# Shaping an antibody Fv against PpsA

The target is phthiocerol synthesis polyketide synthase type I PpsA, from Cyanophyceae.

Target sequence: MNQSTHNPNAIKSYSVEEIEAWLVSQIAEQLSVQPDEIDVKEPLDSYGLDSAQAMMLANKAENFLGFSLSPMLLWHYPTIASLSKRLIEDLEGSESEIFQI

Starting Fv, numbered sequentially along each chain: VH: EVQLVQSGAEVKKPGASVKVSCKASGYTFTAYRMHWVRQAPGQGLEWIGYIVPLSGYTTYRRKFQGRVTMTADTSTSTVYMELSSLRSEDTAVYYCARGMPEFSSAHTLAYWGQGTLVTVSS VL: DVQVTQSPSSLSASVGDRVTITCRSSQSSPFPGLNNKLSWYLHKPGKAPQLLIYEASNRASGVPDRFSGSGSGTDFTLTISSLQPEDFATYYCQQSLSSVATFGQGTKVEIK

A model of the two together, with the target as the first chain:
């Protein structure tokens, strides 16, 4: 829990491509396949992703992004491409709320 | 208890579009994917695609790519399927069908609408 | 695209007969948990299709136990152990690979 002298998550800006690449790497690792076997436009249920794997991915994404990822988002945004766009929107919405006092 | 009620029969000319509605009741509309399936006269069942109502995410069978559009209105618990550039072979009964809530069973079609006959007459 | 073929295309049988319908897919999944994603439906004229079996072998709610399913990978079977008059219908299998649902062409079962 120790932050050194600043909150790096508060100043980090992600592109949709960076989030996609991270998700590809995590999902490939979890499925024991190579990253080039993962299509960002293919629904994740095509790879047999189950609820336990979705929960593990949500935990890893929380640590990576500094933002909780519910397994329900994977249900509603079932491709890496659609999920990444939603995650960018959630991160930008969180930053906007900080400026609204 | 679960009900899927579809709009009435349509007669269209080749080249036109048709928009079929499917109103859901008896369950949490946004918790389930909605599929569309058709059956042409004398033919079997043909899957068209699905929509995830909450996000608007869609997947369509390749042969329908570019001609089909599915939308959802969560305020009325209604899914729409629009098929454009109609041809005589698009004459069929069109069904909406609800998937299962399980991530791994999302394409198991447990509940079906009554069907909507679309006739394309040249 | 995945091709799904049913056999036979039609059959005639008497009440009480054992009926077997097969479903064969052109592809299986390299992911073991996806090799049982096959469902069976009953369809009667003028009615919506009805789910009978899901995940190859599970009976849907309210389906009589004379209906059973088996198989994995590319080869699946629906068995009606003792055909009843109300079982006159067309039967469809449906495989769900790559998040694309593919129906077989159907098997029409006629009661003599």
């Amino acid at each position: 829990m120790n932050q050194s002298t600043h909150n790096p998550n508060a100043i980090k800006s992600y592109s949709v491509e960076e989030i996609e690449a991270w998700l590809v790497s995590q999902i490939a690792e979890q499925l024991s396949v190579q990253p080039d076997e993962i299509d960002v436009k293919e629904p994740l249920d095509s790879y047999g992703l189950d609820s336990a794997q979705a929960m593990m991915l949500a935990n890893k994404a929380e640590n990576f992004l500094g933002f909780s990822l519910s397994p329900m988002l994977l249900w509603h945004y079932p491709t890496i491409a659609s999920l990444s766009k939603r995650l960018i929107e959630d991160l930008e919405g969180s930053e906007s709320e900080i400026f609204q006092i | 208890e679960v009900q899927l009620v579809q709009s009435g029969a349509e007669v269209k000319k080749p080249g036109a579009s048709v928009k079929v509605s499917c109103k859901a009741s008896g369950y949490t509309f946004t918790a389930y994917r909605m599929h569309w399936v058709r059956q042409a006269p004398g033919q079997g069942l043909e899957w068209i695609g699905y929509i995830v109502p909450l996000s608007g995410y869609t997947t369509y069978r390749r042969k329908f790519q570019g001609r089909v559009t599915m939308t959802a209105d969560t305020s009325t618990s209604t899914v729409y399927m629009e098929l454009s550039s109609l041809r005589s072979e698009d004459t069929a009964v069109y069904y909406c069908a609800r998937g299962m809530p399980e991530f791994s069973s999302a394409h198991t079609l447990a509940y079906w609408g009554q069907g909507t006959l679309v006739t394309v007459s040249s | 695209d995945v091709q799904v073929t049913q056999s036979p295309s039609s059959l005639s049988a008497s009440v009480g007969d054992r009926v077997t319908i097969t479903c064969r897919s052109s592809q299986s999944s390299p992911f073991p948990g996806l090799n049982n994603k096959l469902s069976w439906y009953l369809h009667k004229p003028g009615k919506a299709p009805q789910l009978l079996i899901y995940e190859a072998s599970n009976r849907a709610s309210g389906v009589p136990d004379r209906f059973s399913g088996s198989g994995s990978g590319t080869d699946f079977t629906l068995t009606i152990s003792s055909l009843q008059p109300e079982d006159f219908a067309t039967y469809y299998c449906q495989q769900s690979l790559s998040s694309v649902a593919t129906f077989g062409q159907g098997t029409k079962v006629e009661i003599k």

All structures and binding outcomes here are computed predictions, untested by experiment.

## The VL loops and VH CDR3

Round 1 makes the swaps VH T30H and VL S99K. VH T30 grazes target H76, while VL S99 rests on target P43 and forms a backbone hydrogen bond to S46. How should this variant rank against the start in predicted binding?

Result: Below it, with no reliable bound structure. The long lysine may fit poorly beside target P43, though either swap could be responsible. The start remains the running best.

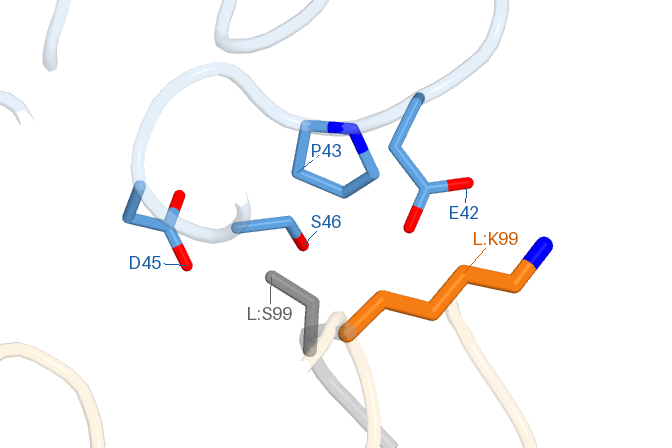
VL S99K near target P43 and S46, with the old side chain gray, the new one orange and target residues blue. Only one of the repeated predictions is pictured each time, with dashes for its possible hydrogen bonds; the discussion ignores those that don't recur across predictions.

Round 2 pairs VH E102S with VH A106P. VH E102 only brushes target W75, and VH A106 packs against it. Can the pair be regarded as beneficial for predicted binding?

Result: Yes, and both swaps carry forward. VH P106 lies against target D45 and VH F103 reaches target D50, although VH S55 loses its packing against target H76. Shedding a negative charge near this acidic surface may help.

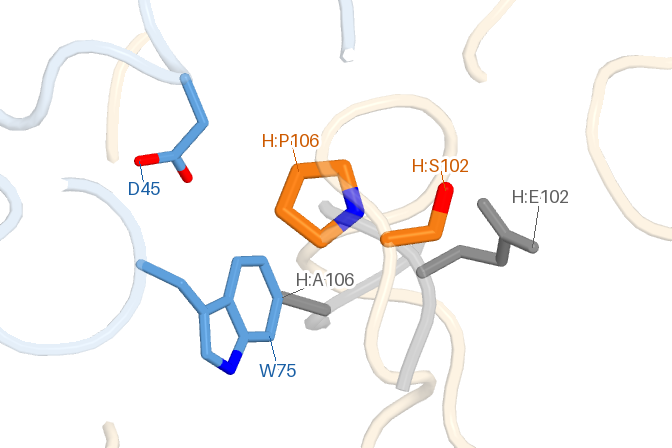
VH A106P and E102S beside target D45 and W75.

## VH CDR2 and CDR3 along target L74 to T79

Round 3 tries VH S55R and S102G. VH S55 hydrogen-bonds to the backbone of target H76 and touches Y77, while VH S102 skims target W75. Where is the variant predicted to land relative to the running best?

Result: Far below it, with no dependable pose. Arginine probably cannot reproduce serine's short-range hydrogen bond, and glycine may loosen CDR3.

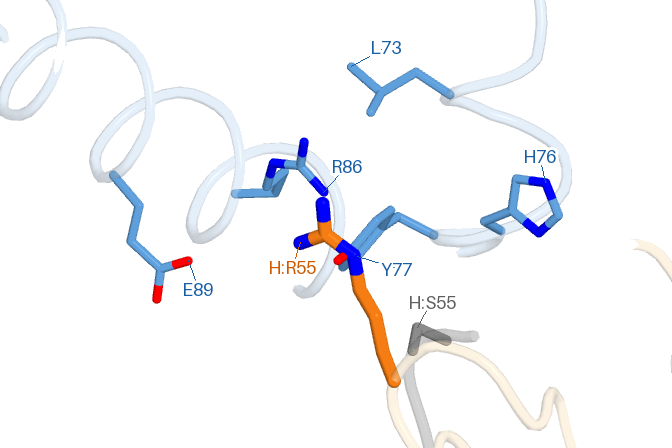
VH S55R laid onto the earlier design's pose, near target H76, Y77 and R86.

Round 4 combines VH L54R, Y57R and F103G. On the target, the leucine touches H76, the tyrosine covers P43, P78 and T79, and the phenylalanine spans D50, A54, L74 and W75. How should this variant rank in predicted binding?

Result: Far below the running best, and its placement is uncertain. Losing three packing side chains at once probably strips away too much buried surface.

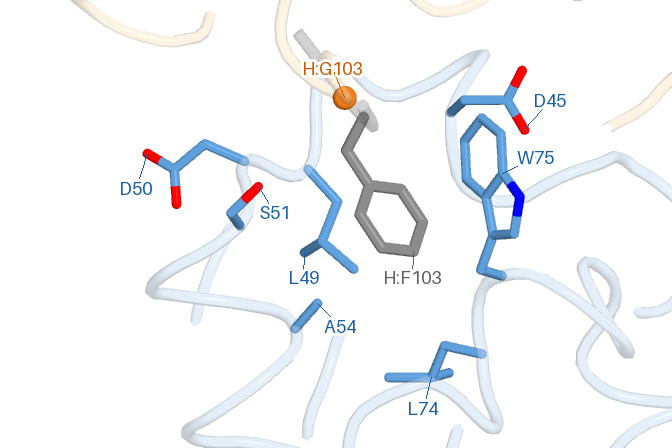
VH F103G laid onto the earlier design's pose, near target D50, A54, L74 and W75.

## VH CDR1 facing target D45 and W75

Round 5 introduces VH R33I and VL S98T. VH R33 forms a salt bridge with target D45, lies against W75 and hydrogen-bonds to its backbone. VL S98 makes a backbone hydrogen bond to target S46. Are these swaps predicted to benefit binding?

Result: No, they are strongly detrimental, and no convincing complex emerges. Isoleucine's side chain can supply neither of arginine's polar contacts, which may explain the drop.

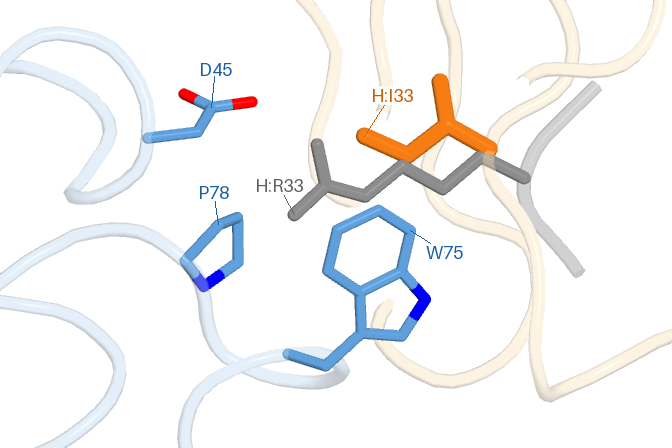
VH R33I beside target D45, W75 and P78.

Round 6 brings together VH R33Y, VH H107F and VL A101G. The arginine links target D45 and W75, while the other two residues have no consistent target contact. Where does the prediction place this variant?

Result: Below the running best, without a settled pose. Tyrosine gives up the salt bridge, but the other swaps might also disturb how the loops are supported.

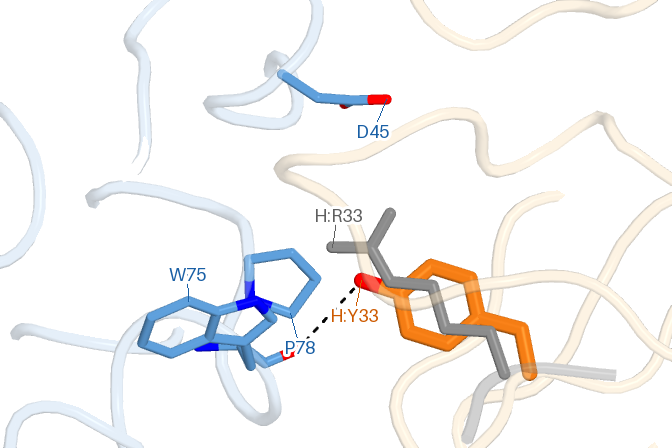
VH R33Y beside target D45, W75 and P78.

Round 7 tests VH R33K and Y50W. VH R33 holds target D45 and W75, and VH Y50 lightly touches target P43, D45 and P78. How should the variant rank in predicted binding?

Result: Far below the running best, with no trustworthy pose. Lysine keeps the charge but lacks arginine's flat, multi-donor tip, and tryptophan may crowd the site. Keeping a positive charge is apparently not enough.

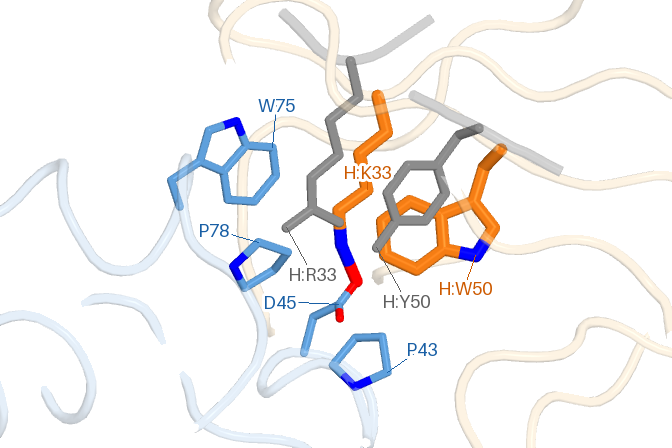
VH R33K and Y50W near target P43, D45, W75 and P78.

Round 8 couples VH R33Y with VH P106V. The arginine engages target D45 and W75, and the proline sits against D45. Can this pair be counted as a predicted benefit?

Result: Yes, and both swaps join the running best. VH Y33 keeps the packing and backbone hydrogen bond at target W75, and VH V106 touches both D45 and W75. The salt bridge goes, as does the contact of VH F103 with target D50. Better enclosure of the tryptophan may outweigh those losses. Since R33Y also appears in round 6, its companions evidently matter.

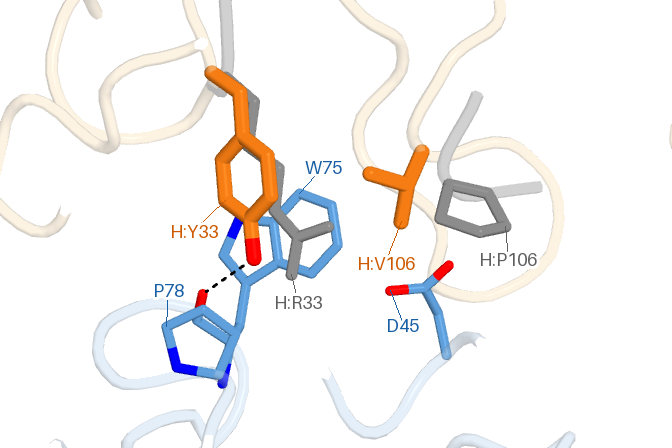
VH R33Y and P106V around target D45 and W75.

Round 9 applies VH A31D and Y33R. VH A31 makes a backbone hydrogen bond to target W75, while VH Y33 both packs against that residue and bonds to its backbone. Where is this variant predicted to land?

Result: Below the running best. The contacts with target W75 persist and the salt bridge to D45 returns, so contacts alone do not explain the decline. The new aspartate may be unwelcome near an acidic target.

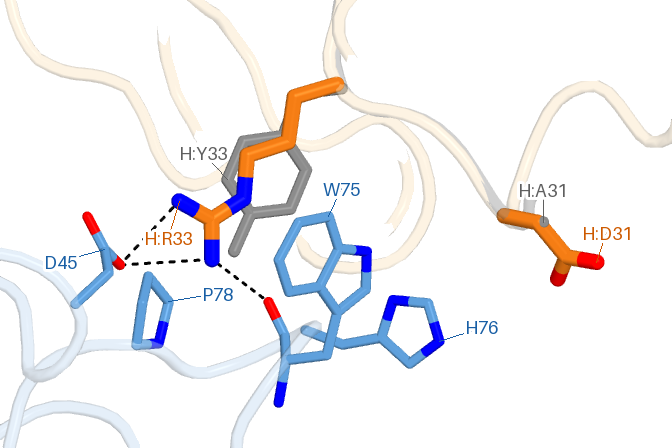
VH Y33R and A31D near target D45, W75 and H76.

## The rim from target Y47 to T79

Round 10 makes VH Y33G and S55R. The tyrosine lies against target W75 and bonds to its backbone, while the serine bonds to the H76 backbone and touches Y77. How should the variant rank in predicted binding?

Result: Far below the running best, with the complex unresolved. Both side-chain hydrogen bonds are probably lost. Both variants carrying VH S55R fare very poorly, though neither isolates it.

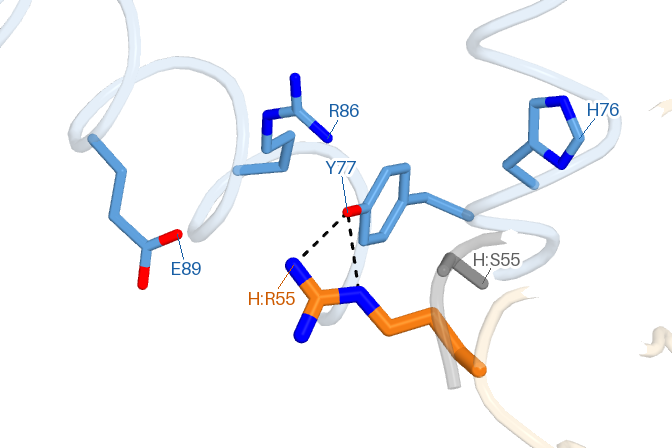
VH S55R near target H76, Y77, R86 and E89.

Round 11 combines VH Y57D, P101W and S102I. The tyrosine covers target P78 and T79, while the proline and serine just reach target W75. Is this set predicted to be beneficial?

Result: No, it is detrimental. VH D57 keeps target P78 and hydrogen-bonds to S82, VH W101 meets target M72 and W75, and VH I102 stays peripheral. VL F31 also gains target V33. These additions may not repay the loss of the aromatic ring at VH 57.

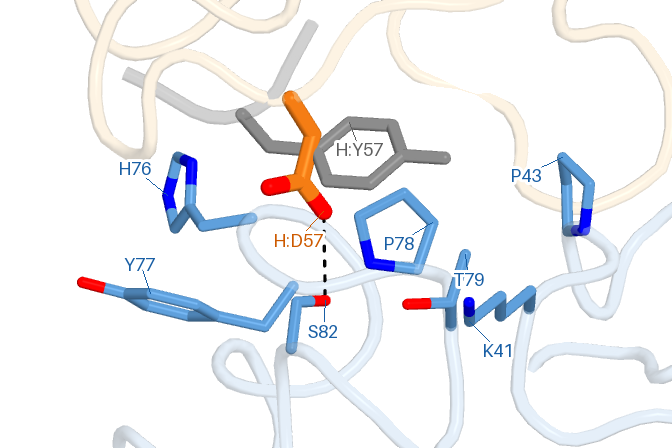
VH Y57D near target P78, T79 and S82.

Round 12 joins VH A31D and Y33R with VL K37R. Both original VH residues hydrogen-bond to target W75, against which the tyrosine also packs. VL K37 has no lasting target contact. Where does the prediction put this variant?

Result: About on par with the running best, which stays unchanged. The swapped VH residues make their round 9 contacts, and VL R37 hydrogen-bonds to the backbone of target D45. As the only difference from round 9, VL K37R appears to offset that pair's cost, perhaps through this bond.

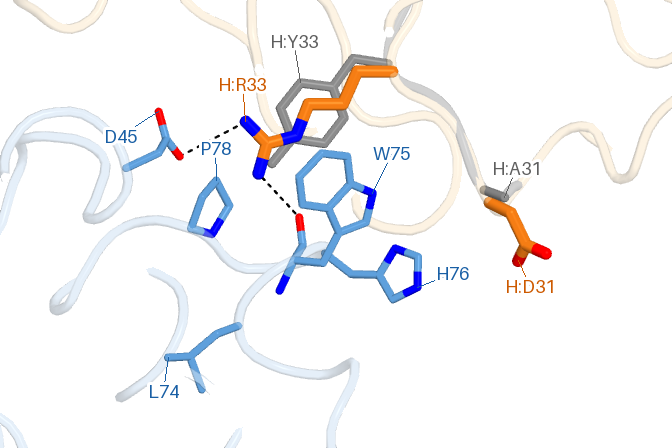
VH Y33R and A31D near target D45, L74, W75 and H76.

Round 13 tries VH S102T and VL L34F. VH S102 grazes target W75, and VL L34 rests on target Y47 and G48. How should this variant rank in predicted binding?

Result: Far below the running best. VH T102 remains marginal, while VL F34 spreads across target D45, S46, Y47 and G48. The contacts offer no clear explanation, and they show that touching more residues need not mean a better fit.

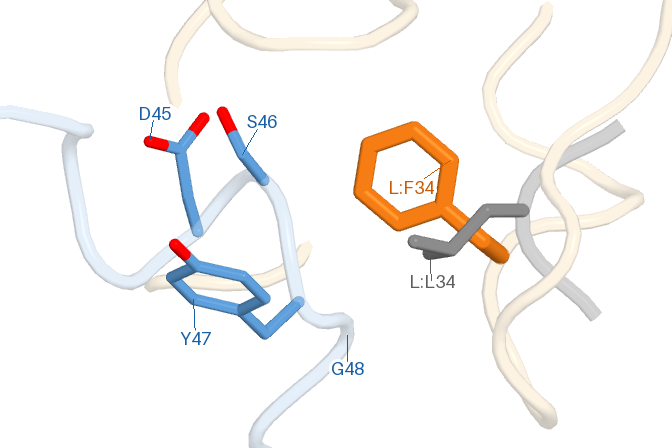
VL L34F beside target D45, S46, Y47 and G48.

Round 14 introduces VH Y33V, VH P101D and VL F31M. The tyrosine packs and hydrogen-bonds at target W75, the proline brushes it, and the phenylalanine leans on target Y47. Can these swaps be expected to benefit binding?

Result: No, they are predicted to be strongly detrimental, leaving no credible pose. Removing two aromatic contacts while adding negative charge is a plausible cause.

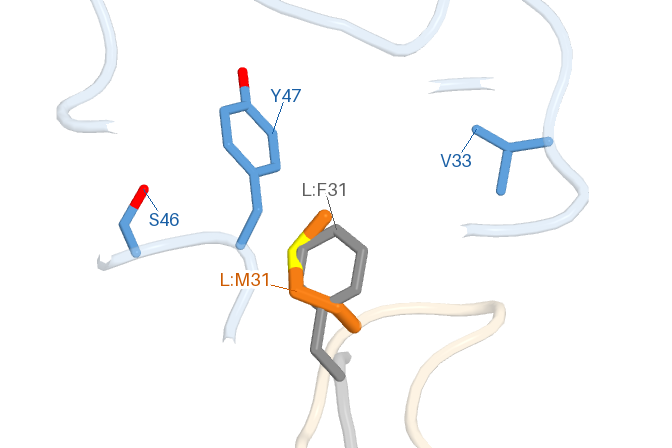
VL F31M near target V33, S46 and Y47.

## VH CDR2 and CDR3 around target D45 and W75

Round 15 makes VH Y50R, L54F and P101L. On the target, the tyrosine skims P43 and P78, the leucine packs against H76, and the proline grazes W75. Where is the variant predicted to land?

Result: Above the running best, and all three swaps carry forward. VH R50 forms a salt bridge with target D45, VH F54 covers target H76 and Y77, and VH L101 presses against target W75. VH F103 regains target D50. The gain plausibly comes from pairing the aspartate's charge while extending the packing, though no swap is tested alone.

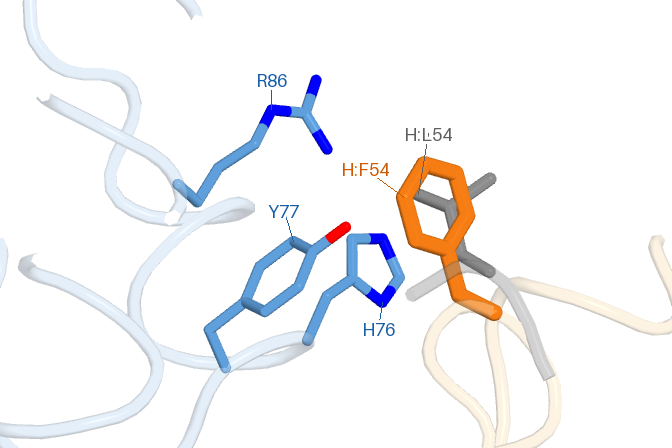
VH L54F near target H76, Y77 and R86.

Round 16 tests VH R50T, Y57L and F103M. On the target, the arginine pairs with D45, the tyrosine covers P78 and T79, and the phenylalanine spans D50, S51, A54, L74 and W75. How should this variant rank in predicted binding?

Result: Below the running best. VH T50 makes no stable contact, VH L57 keeps only target P78, and VH M103 keeps only target W75, which VH V106 loses. The missing salt bridge and reduced packing probably both contribute.

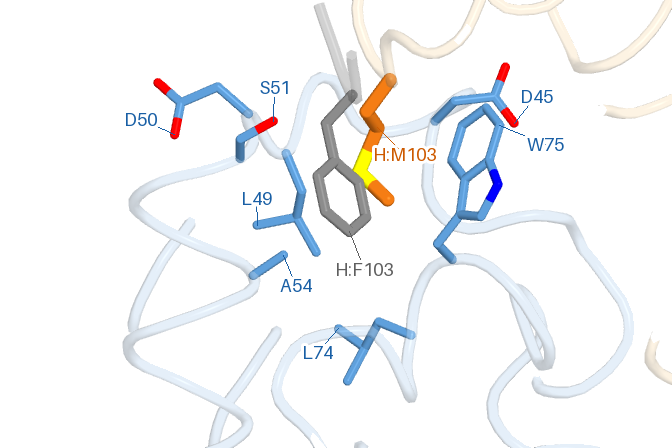
VH F103M near target D50, S51, A54, L74 and W75.

Round 17 combines VH A31D, R50Y and V106Y. The alanine makes a backbone hydrogen bond to target W75, the arginine pairs with target D45, and the valine touches both. Is the combination predicted to be beneficial?

Result: No, it is strongly detrimental. VH D31 keeps the backbone bond, and VH Y106 retains both contacts and adds a hydrogen bond to target D45. However, VH Y50 disengages, VH F103 loses target D50, and VL L34 loses target Y47. Besides the cost of the lost salt bridge, the bulkier VH 106 may displace neighbouring loops.

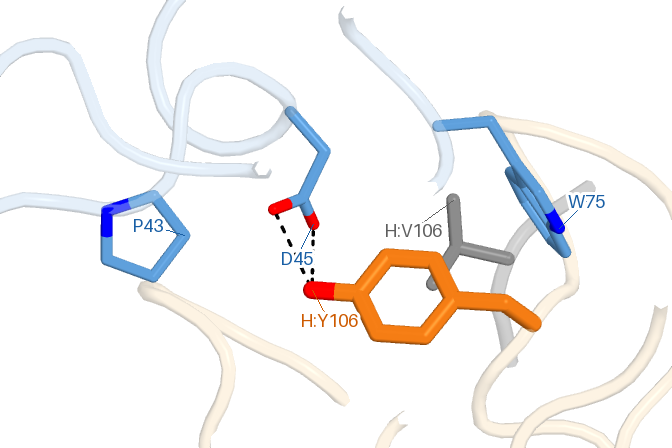
VH V106Y near target P43, D45 and W75.

## The whole interface

The overall best is the round 15 design, which has a confidently modelled interface and ranks far above the start in predicted binding. It carries VH R33Y, Y50R, L54F, P101L, E102S and A106V, with VL unchanged.

Final Fv: VH: EVQLVQSGAEVKKPGASVKVSCKASGYTFTAYYMHWVRQAPGQGLEWIGRIVPFSGYTTYRRKFQGRVTMTADTSTSTVYMELSSLRSEDTAVYYCARGMLSFSSVHTLAYWGQGTLVTVSS VL: DVQVTQSPSSLSASVGDRVTITCRSSQSSPFPGLNNKLSWYLHKPGKAPQLLIYEASNRASGVPDRFSGSGSGTDFTLTISSLQPEDFATYYCQQSLSSVATFGQGTKVEIK

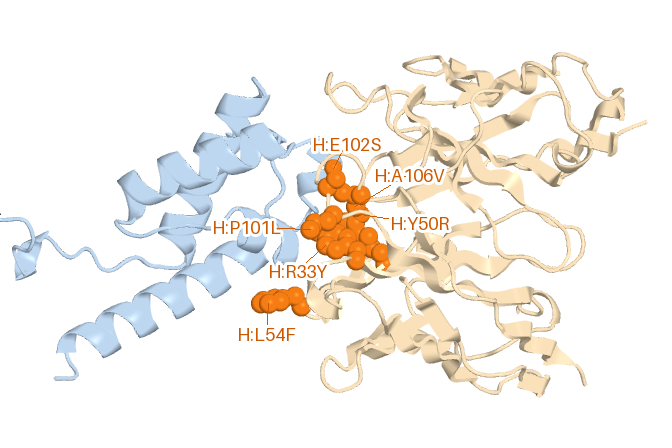
The final complex, with the target pale blue, the binder pale orange and side chains that differ from the start as orange spheres.

The predictions favor surrounding target W75 with tyrosine at VH 33, phenylalanine at VH 103 and moderate-sized aliphatic side chains at VH 101 and 106, while arginine at VH 50 pairs with target D45. Along target H76 to T79, they favor aromatic rings at VH 54 and 57 and a small hydrogen-bonding serine at VH 55, supported by VH A31 and V52. VL F31, L34 and S99 cover the edge at target Y47, G48 and P43.

The predictions generally disfavor stripping out aromatic contacts, adding acidic residues, or placing large side chains at VH 55, VH 106, VL 34 or VL 99. Because the swaps come in groups, these preferences are firmer for the combinations than for any single position.